# Changing a minibinder against BTBD19

The target was human BTB/POZ domain-containing protein 19 (BTBD19).

Target sequence: MEPLGLVVHGKAEPFSAALRSLVNNPRYSDVCFVVGQERQEVFAHRCLLACRCNFFQRLLGTEPGPGVPSPVVLSTVPTEAFLAVLEFLYTNSVKLYRHSVLEVLTAAVEYGLEELRELCLQFVVKVLDVDLVCEALQVAVTFGLGQLQERCVAFIEAHSQEALRTRGFLELSAAALLPLLRSDKLCVDEAELVRAARSWARVGAAVLERPVAEVAAPVVKELRLALLAPAELSALEEQNRQEPLIPVEQIVEAWKCHALRRGDEARGAPCRRRRGTLPREHHRFLDLSFK

Starting binder: SKIVFIRIWAWRHDPERIIRYAWEEAREYAEEGYYVWIWIYGGTEEELRRILEALKELLEKAGLKVRVEIKDGTIWIEARE

Structure prediction before any mutation:
């Protein structure tokens, strides 16, 4: 008969502090990372990485090299984010900051660190604001983080005018922009949304060295031009002549909606008012058409 | 062994620039004995498949052993001598 044993625990904080002292510490290190654009050296310990992370277990193997290991180059991860990952692996805790959490989240996804990923997601949601939300949406769409995507879309729906004016909005991929343009809940007038889409397409055109109209093509059908006042549609036609953004056929369909006083979903022209906007005078006839 | 990880955001760059950059970097690192991993994120399925096919062909023509995968808008490429 085996004797009964009791598990006893030392204090967690001194244990964690001892391990934290090894983060980026060349003492006892057996692997060196070269991290980021600045190619900063970061020292680490194979046993801690491998036992805490299957990605590093596979990457580093079981046989450490000689005293100064060959470098592992991580060309685009910022040093601060990589050190946060190491701190989590070494101590099972990490301090997260608004300015770096999306990079830590990215690294957590790449390294398969599910718990760190979830902790980063919770933190992002907690610190979400107008200036962060579009970048967070892009990360969510890029990595298929549906819960974060929903929270970002909901935040933008509630803060639409401000969010559309941010640099983060201008840098969205078409794939990340589409969920926003499809939303019935935006709190932004359609004329302003068209202007935002043009600004977005101009930035993409400059980066990709392609015409504005080609960059905009994947998303412009989601613009609800029938919601524009006739004067706004006329101004859009003039702007479109000078800098093509929207196919003429789409503008024609919007004029047809006004002339016939009906939405025509069979023609693919969405006429539904964004639920977060106040009704405008010219919408009264469209609302009757949609019902 | 020496290892390099290269991350590329596909929606920020023209596909031909992505292919050229990734191929030149992978080739240079592989010639120095590195085990090369490339992650390409974002882009449309069609764009990513075009990039993957071109990179696989170029890297294999350069004599590298290549393993590729596309999943959820991401290309993973592993290249080694």
């Amino acid at each position: 008969m085996e004797p009964l044993g009791l598990v006893v625990h030392g204090k967690a904080e001194p244990f964690s502090a001892a391990l934290r002292s090894l983060v980026n510490n060349p003492r006892y290190s057996d692997v060196c990372f070269v991290v980021g654009q600045e190619r900063q050296e970061v020292f680490a310990h194979r046993c801690l990485l491998a036992c805490r992370c299957n990605f590093f277990q596979r990457l580093l193997g079981t046989e450490p090299g000689p005293g100064v290991p060959s470098p592992v180059v991580l060309s685009t991860v910022p040093t601060e984010a990589f050190l946060a990952v190491l701190e989590f692996l070494y101590t099972n805790s990490v301090k997260l900051y608004r300015h770096s959490v999306l990079e830590v989240l990215t690294a957590a996804v790449e390294y398969g660190l599910e718990e760190l990923r979830e902790l980063c997601l919770q933190f992002v949601v907690k610190v979400l604001d107008v200036d962060l939300v579009c970048e967070a949406l892009q990360v969510a769409v890029t990595f298929g983080l549906g819960q974060l995507q929903e929270r970002c879309v909901a935040f933008i729906e509630a803060h639409s005018q401000e969010a559309l004016r941010t640099r983060g909005f201008l840098e969205l991929s078409a794939a990340a922009l589409l969920p926003l343009l499809r939303s019935d809940k935006l709190c932004v007038d359609e004329a302003e949304l068209v202007r935002a889409a043009r600004s977005w397409a101009r930035v993409g055109a400059a980066v990709l060295e392609r015409p504005v109209a080609e960059v905009a093509a994947p998303v412009v059908k989601e613009l609800r031009l029938a919601l524009l006042a006739p004067a706004e549609l006329s101004a859009l036609e003039e702007q479109n002549r000078q800098e093509p953004l929207i196919p003429v056929e789409q503008i024609v369909e919007a004029w047809k909606c006004h002339a016939l006083r009906r939405g025509d979903e069979a023609r693919g022209a969405p006429c539904r008012r964004r639920r977060g906007t106040l009704p405008r005078e010219h919408h009264r006839f469209l609302d009757l058409s949609f019902k | 062994s020496k290892i390099v990880f290269i991350r590329i955001w596909a929606w920020r760059h023209d596909p031909e620039r992505i292919i050229r950059y990734a191929w030149e970097e992978a080739r240079e690192y592989a010639e120095e004995g590195y085990y090369v991993w490339i992650w390409i994120y974002g882009g449309t399925e069609e764009e990513l498949r075009r990039i993957l096919e071109a990179l696989k062909e170029l890297l294999e023509k350069a004599g590298l052993k290549v393993r590729v995968e596309i999943k959820d808008g991401t290309i993973w490429i592993e290249a080694r001598e």

Every structure and binding outcome here was computed, not measured.

## K2E

After K2E, the predicted interface was less stable. The lysine, in the binder's first strand, had only grazed target S70 and P71, whereas glutamate lay against S70 and hydrogen-bonded to it. These contacts did not explain the loss, and the parent sequence was kept.

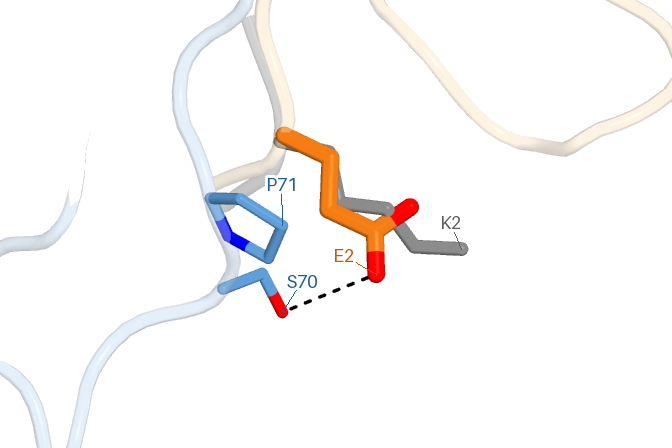
K2E beside target S70 and P71, with the old side chain gray, the new one orange and target residues blue. The close-ups each come from a single predicted structure, whose polar contacts are dashed; the text follows the consensus of the predictions, so the two can differ.

## R7N/W11Y/Y41F

R7N/W11Y/Y41F probably caused a large loss in predicted affinity. Binder R7 had formed salt bridges with target E103 and E110, binder W11 had rested on target Q138, T142 and S173, and binder Y41 had hydrogen-bonded to target E110.

The mutant could not be placed reliably and was dropped. Removing a positive charge, a broad ring and a hydroxyl together may have stripped away too much, but no single change could be blamed.

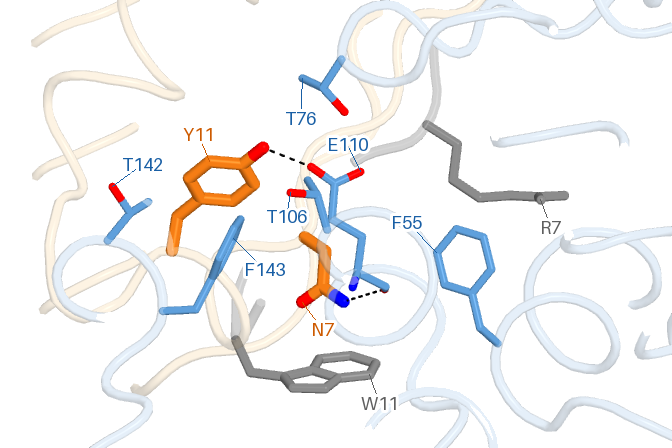
W11Y and R7N near target T76, E110, T142 and F143, with the old binder overlaid on the new pose.

## F5Y/W76Y

With F5Y/W76Y, the modelled binder appeared to bind about as tightly. Binder F5 had nestled among target F55, L59, V72 and L74. Tyrosine kept only L74 of these but hydrogen-bonded to target E110, perhaps an even trade of nonpolar for polar contact. Binder position 76 made no lasting contact either way. Neither change was kept.

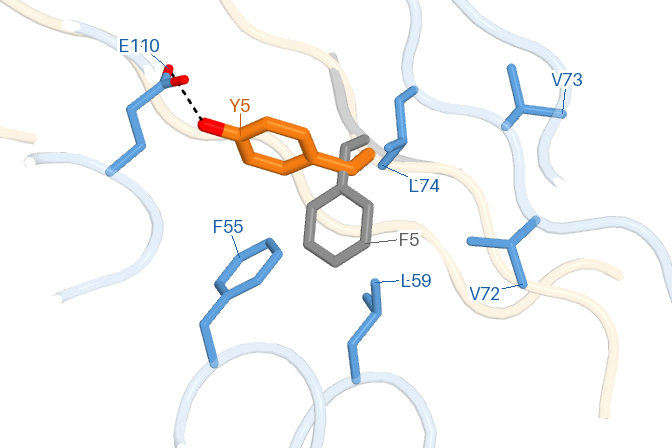
F5Y among target F55, L59, V72, L74 and E110.

## F5Y/R50E

F5Y/R50E was predicted to make binding far worse. Binder Y5 again hydrogen-bonded to target E110 and gave up target L59 and V72, while binder position 50 had no steady partner before or after. Elsewhere, binder W9 lost target F143, and binder W11 lost target Q138. Since F5Y had been tolerated alongside W76Y, R50E or this particular pairing may have been responsible, though the contacts offered no clear mechanism. The parent sequence stood.

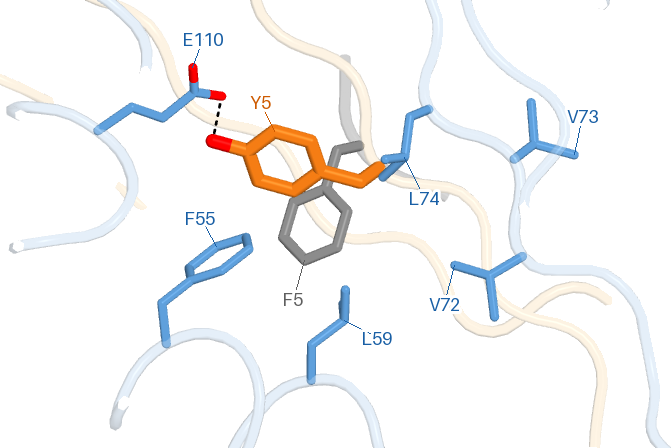
F5Y with target F55, L59, V72, L74 and E110.

## I3F/W39R

The computed interface after I3F/W39R was more stable. At binder position 3, phenylalanine kept isoleucine's contact with target L59 and its backbone pairing with target V73, but lost target V72. In the binder's second strand, W39 had leaned on target F55 and E110. Arginine instead hydrogen-bonded to that glutamate's backbone, and binder W37 took up contact with target F55.

A positive side chain may suit this acidic neighbourhood, although the two changes were not tested separately. This mutant became the parent sequence.

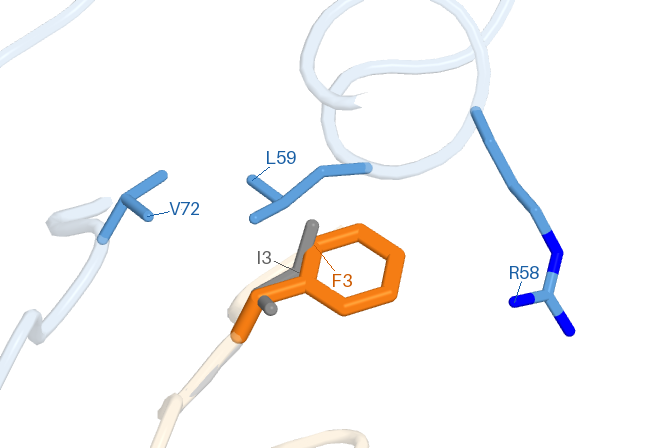
I3F near target R58, L59 and V72.

## F3I/D14S/W76Y

F3I/D14S/W76Y probably made no real difference to predicted affinity. Restoring isoleucine at binder position 3 retained target L59 and recovered target V72. In a binder loop, S14 only brushed target L208, as aspartate had, and binder position 76 remained unengaged. The changes were set aside.

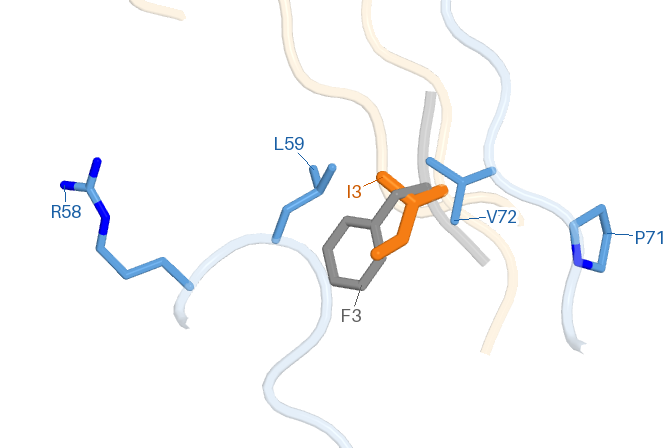
F3I beside target R58, L59, P71 and V72.

## S1D/E25Q

With S1D/E25Q, the binder was expected to hold the target about as tightly. Its first residue skimmed target S70 as either serine or aspartate, and position 25 in its first helix had no steady contact. Charge at these peripheral sites seemed to matter little, and neither change was carried forward.

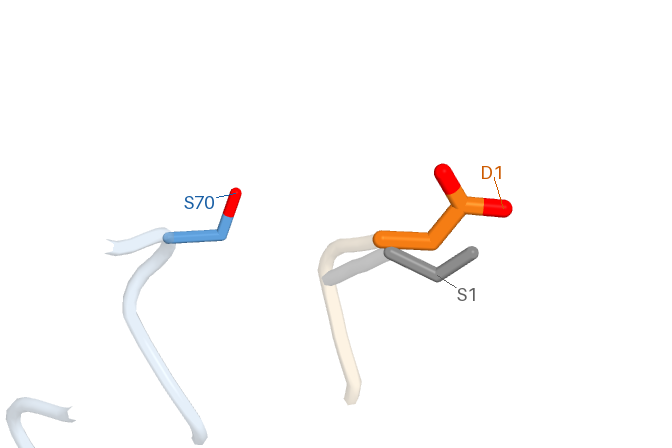
S1D next to target S70.

## R67E

R67E left predicted binding essentially unchanged. In the binder's third strand, R67 had sat near the like-charged target R58. Glutamate removed that possible repulsion but formed no lasting salt bridge, suggesting that the two sites interacted only loosely. The parent sequence was retained.

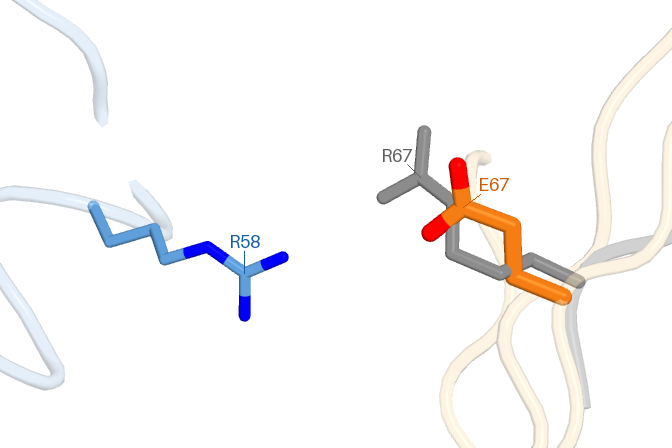
R67E near target R58.

## D14S

After D14S alone, the modelled interface was slightly more stable. Aspartate had scarcely reached target L208, whereas serine settled against it, and binder E16 gained a salt bridge with target R210.

A small, neutral residue may fit better beside a leucine and the acidic target E209. The benefit was modest, however, and had not shown when D14S came with F3I/W76Y. D14S joined the parent sequence.

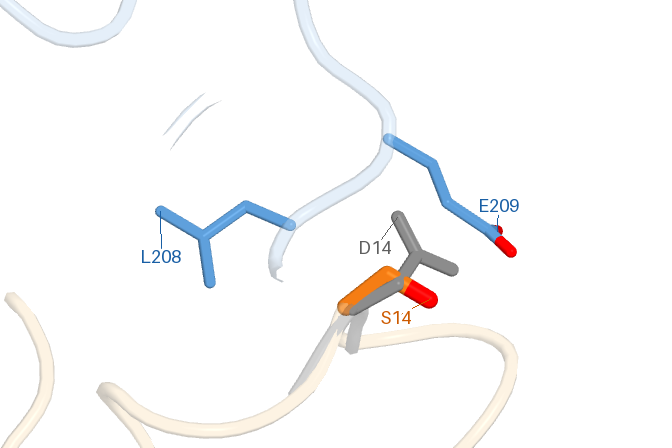
D14S beside target L208 and E209.

## S1Q/F3Y/V4Q/W37K

Predicted affinity after S1Q/F3Y/V4Q/W37K was probably no different. Binder Q1 lost a faint contact with target S70, and binder Y3 kept target L59 but not V72. Binder Q4 still touched target V73 and added a hydrogen bond to target S75.

Binder K37 surrendered the tryptophan's contacts with target F55, R58 and L59, while binder F5 picked up target F55 and L59, possibly compensating. The mutant was not adopted.

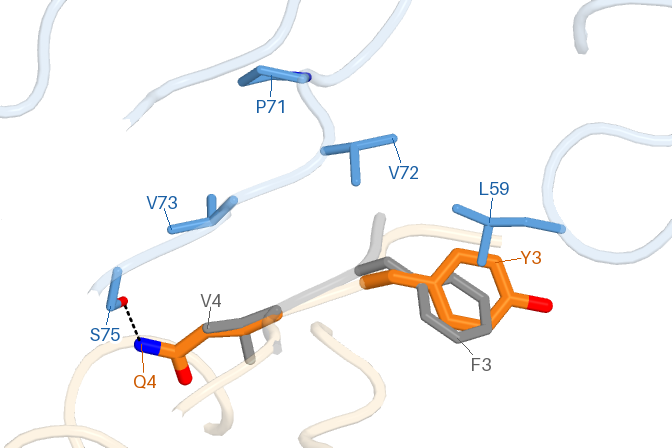
F3Y and V4Q along target L59, P71, V72, V73 and S75.

## K2V/V4Y/W9Q/S14F/W37T

With K2V/V4Y/W9Q/S14F/W37T, the binder was predicted to bind far less tightly, and its placement became uncertain. Binder K2, V4 and S14 had touched target P71, V73 and L208, respectively. Binder W9 had covered target T106, T142 and F143, and binder W37 had covered target F55, R58 and L59.

Replacing both tryptophans with smaller polar residues plausibly uncovered two largely nonpolar patches, but the added bulk at binder positions 4 and 14 could also have contributed. The parent sequence stayed.

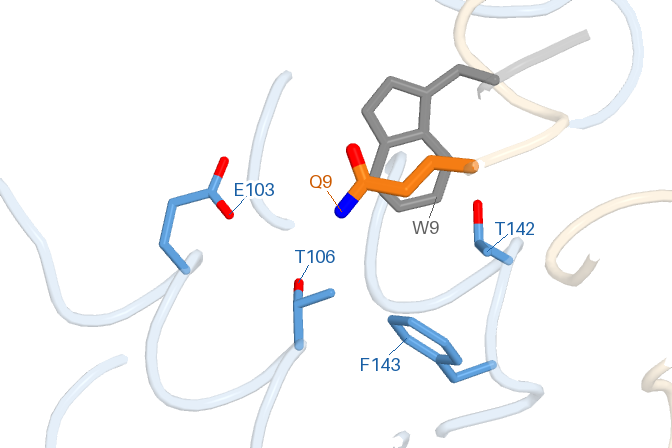
W9Q near target E103, T106, T142 and F143.

## Y35E/E47M/R50E/R67E/W76Y

Y35E/E47M/R50E/R67E/W76Y made computed binding slightly better. None of the new residues touched the target steadily. R50, in the binder's second helix, had been near target R210, so glutamate may have eased a repulsion. Yet R50E had also been in a much poorer mutant, so any benefit would depend on context.

Elsewhere, binder F5 regained target F55, and binder S14 hydrogen-bonded to target E209. All five changes were carried forward, with no way to credit any one.

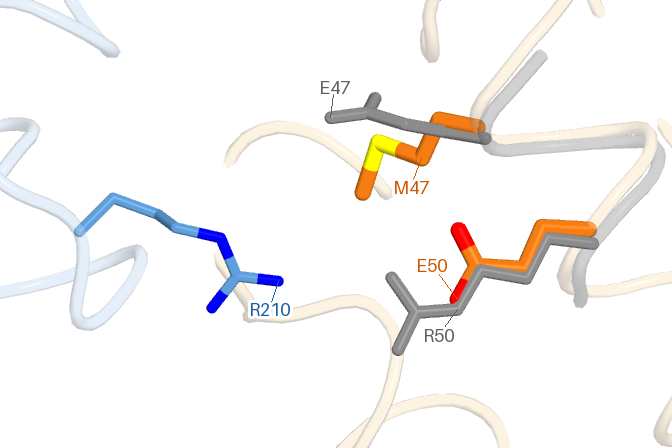
R50E and E47M with target R210.

## K2E/F3I/R12K

The predicted interface after K2E/F3I/R12K was about as stable as before. Binder E2 exchanged lysine's contact with target P71 for one with target S70 and a salt bridge to target R46. Binder I3 kept target L59, and binder K12 grazed target V207, as arginine had. A new salt bridge thus did not guarantee a net gain, and the changes were left out.

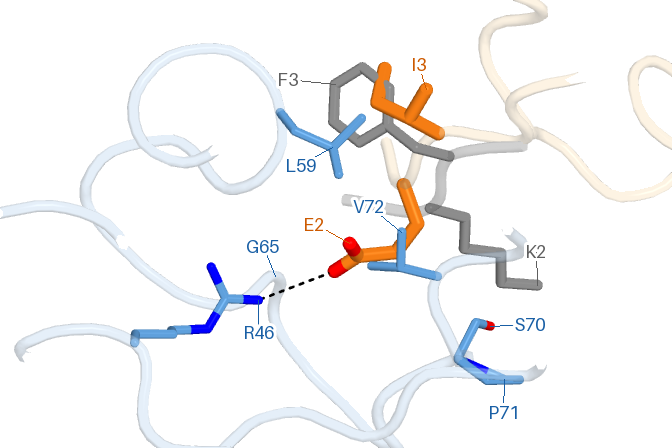
F3I and K2E among target R46, L59, S70, P71 and V72.

## F3I/T44S

F3I/T44S probably had no real effect on modelled affinity. Binder I3 preserved phenylalanine's contact with target L59 and its backbone pairing with target P71 and V73, again suggesting that either side chain served. Binder loop position 44 made no steady contact in either form. The parent sequence was unchanged.

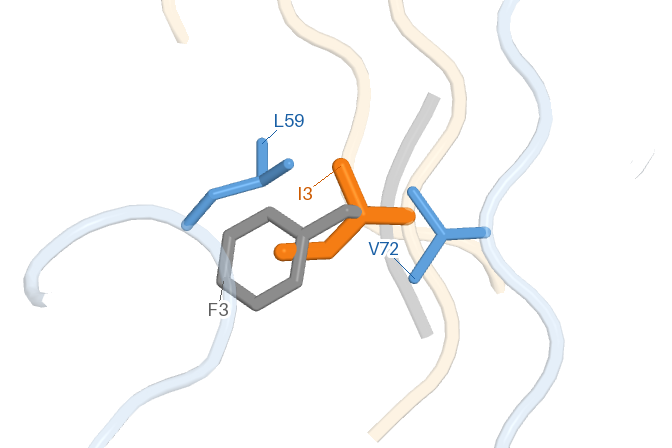
F3I against target L59 and V72.

## The resulting design

The best design combined I3F/W39R, D14S and Y35E/E47M/R50E/R67E/W76Y, and was predicted to bind far better than the starting binder.

Final binder: SKFVFIRIWAWRHSPERIIRYAWEEAREYAEEGYEVWIRIYGGTEEMLREILEALKELLEKAGLKVEVEIKDGTIYIEARE

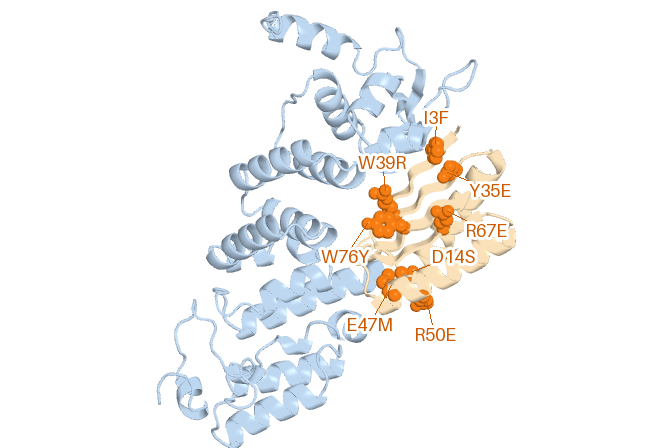
The final complex, with the target pale blue, the binder pale orange and the changed side chains as orange spheres.

## What the predictions favored

The predictions favored a first binder strand that paired its backbone with target P71, V73 and S75. Binder position 3 accepted isoleucine, phenylalanine or tyrosine against target L59, while binder F5 and W37 covered the nonpolar surface around target F55. Further along, the broad rings of binder W9 and W11 lay around target T142.

The acidic target E103 and E110 appeared to suit positive charges and hydrogen-bond donors, supplied by binder R7, R39 and Y41. Near target L208, a small, neutral residue at binder position 14 was mildly favored, with binder E16 and R17 pairing with target R210 and E209, respectively.

The main thing to avoid was replacing several anchors at once, such as binder R7, W11 and Y41, or W9 together with W37. The predictions also disfavored K2E alone and the F5Y/R50E pair, although each of those changes was tolerated in other combinations.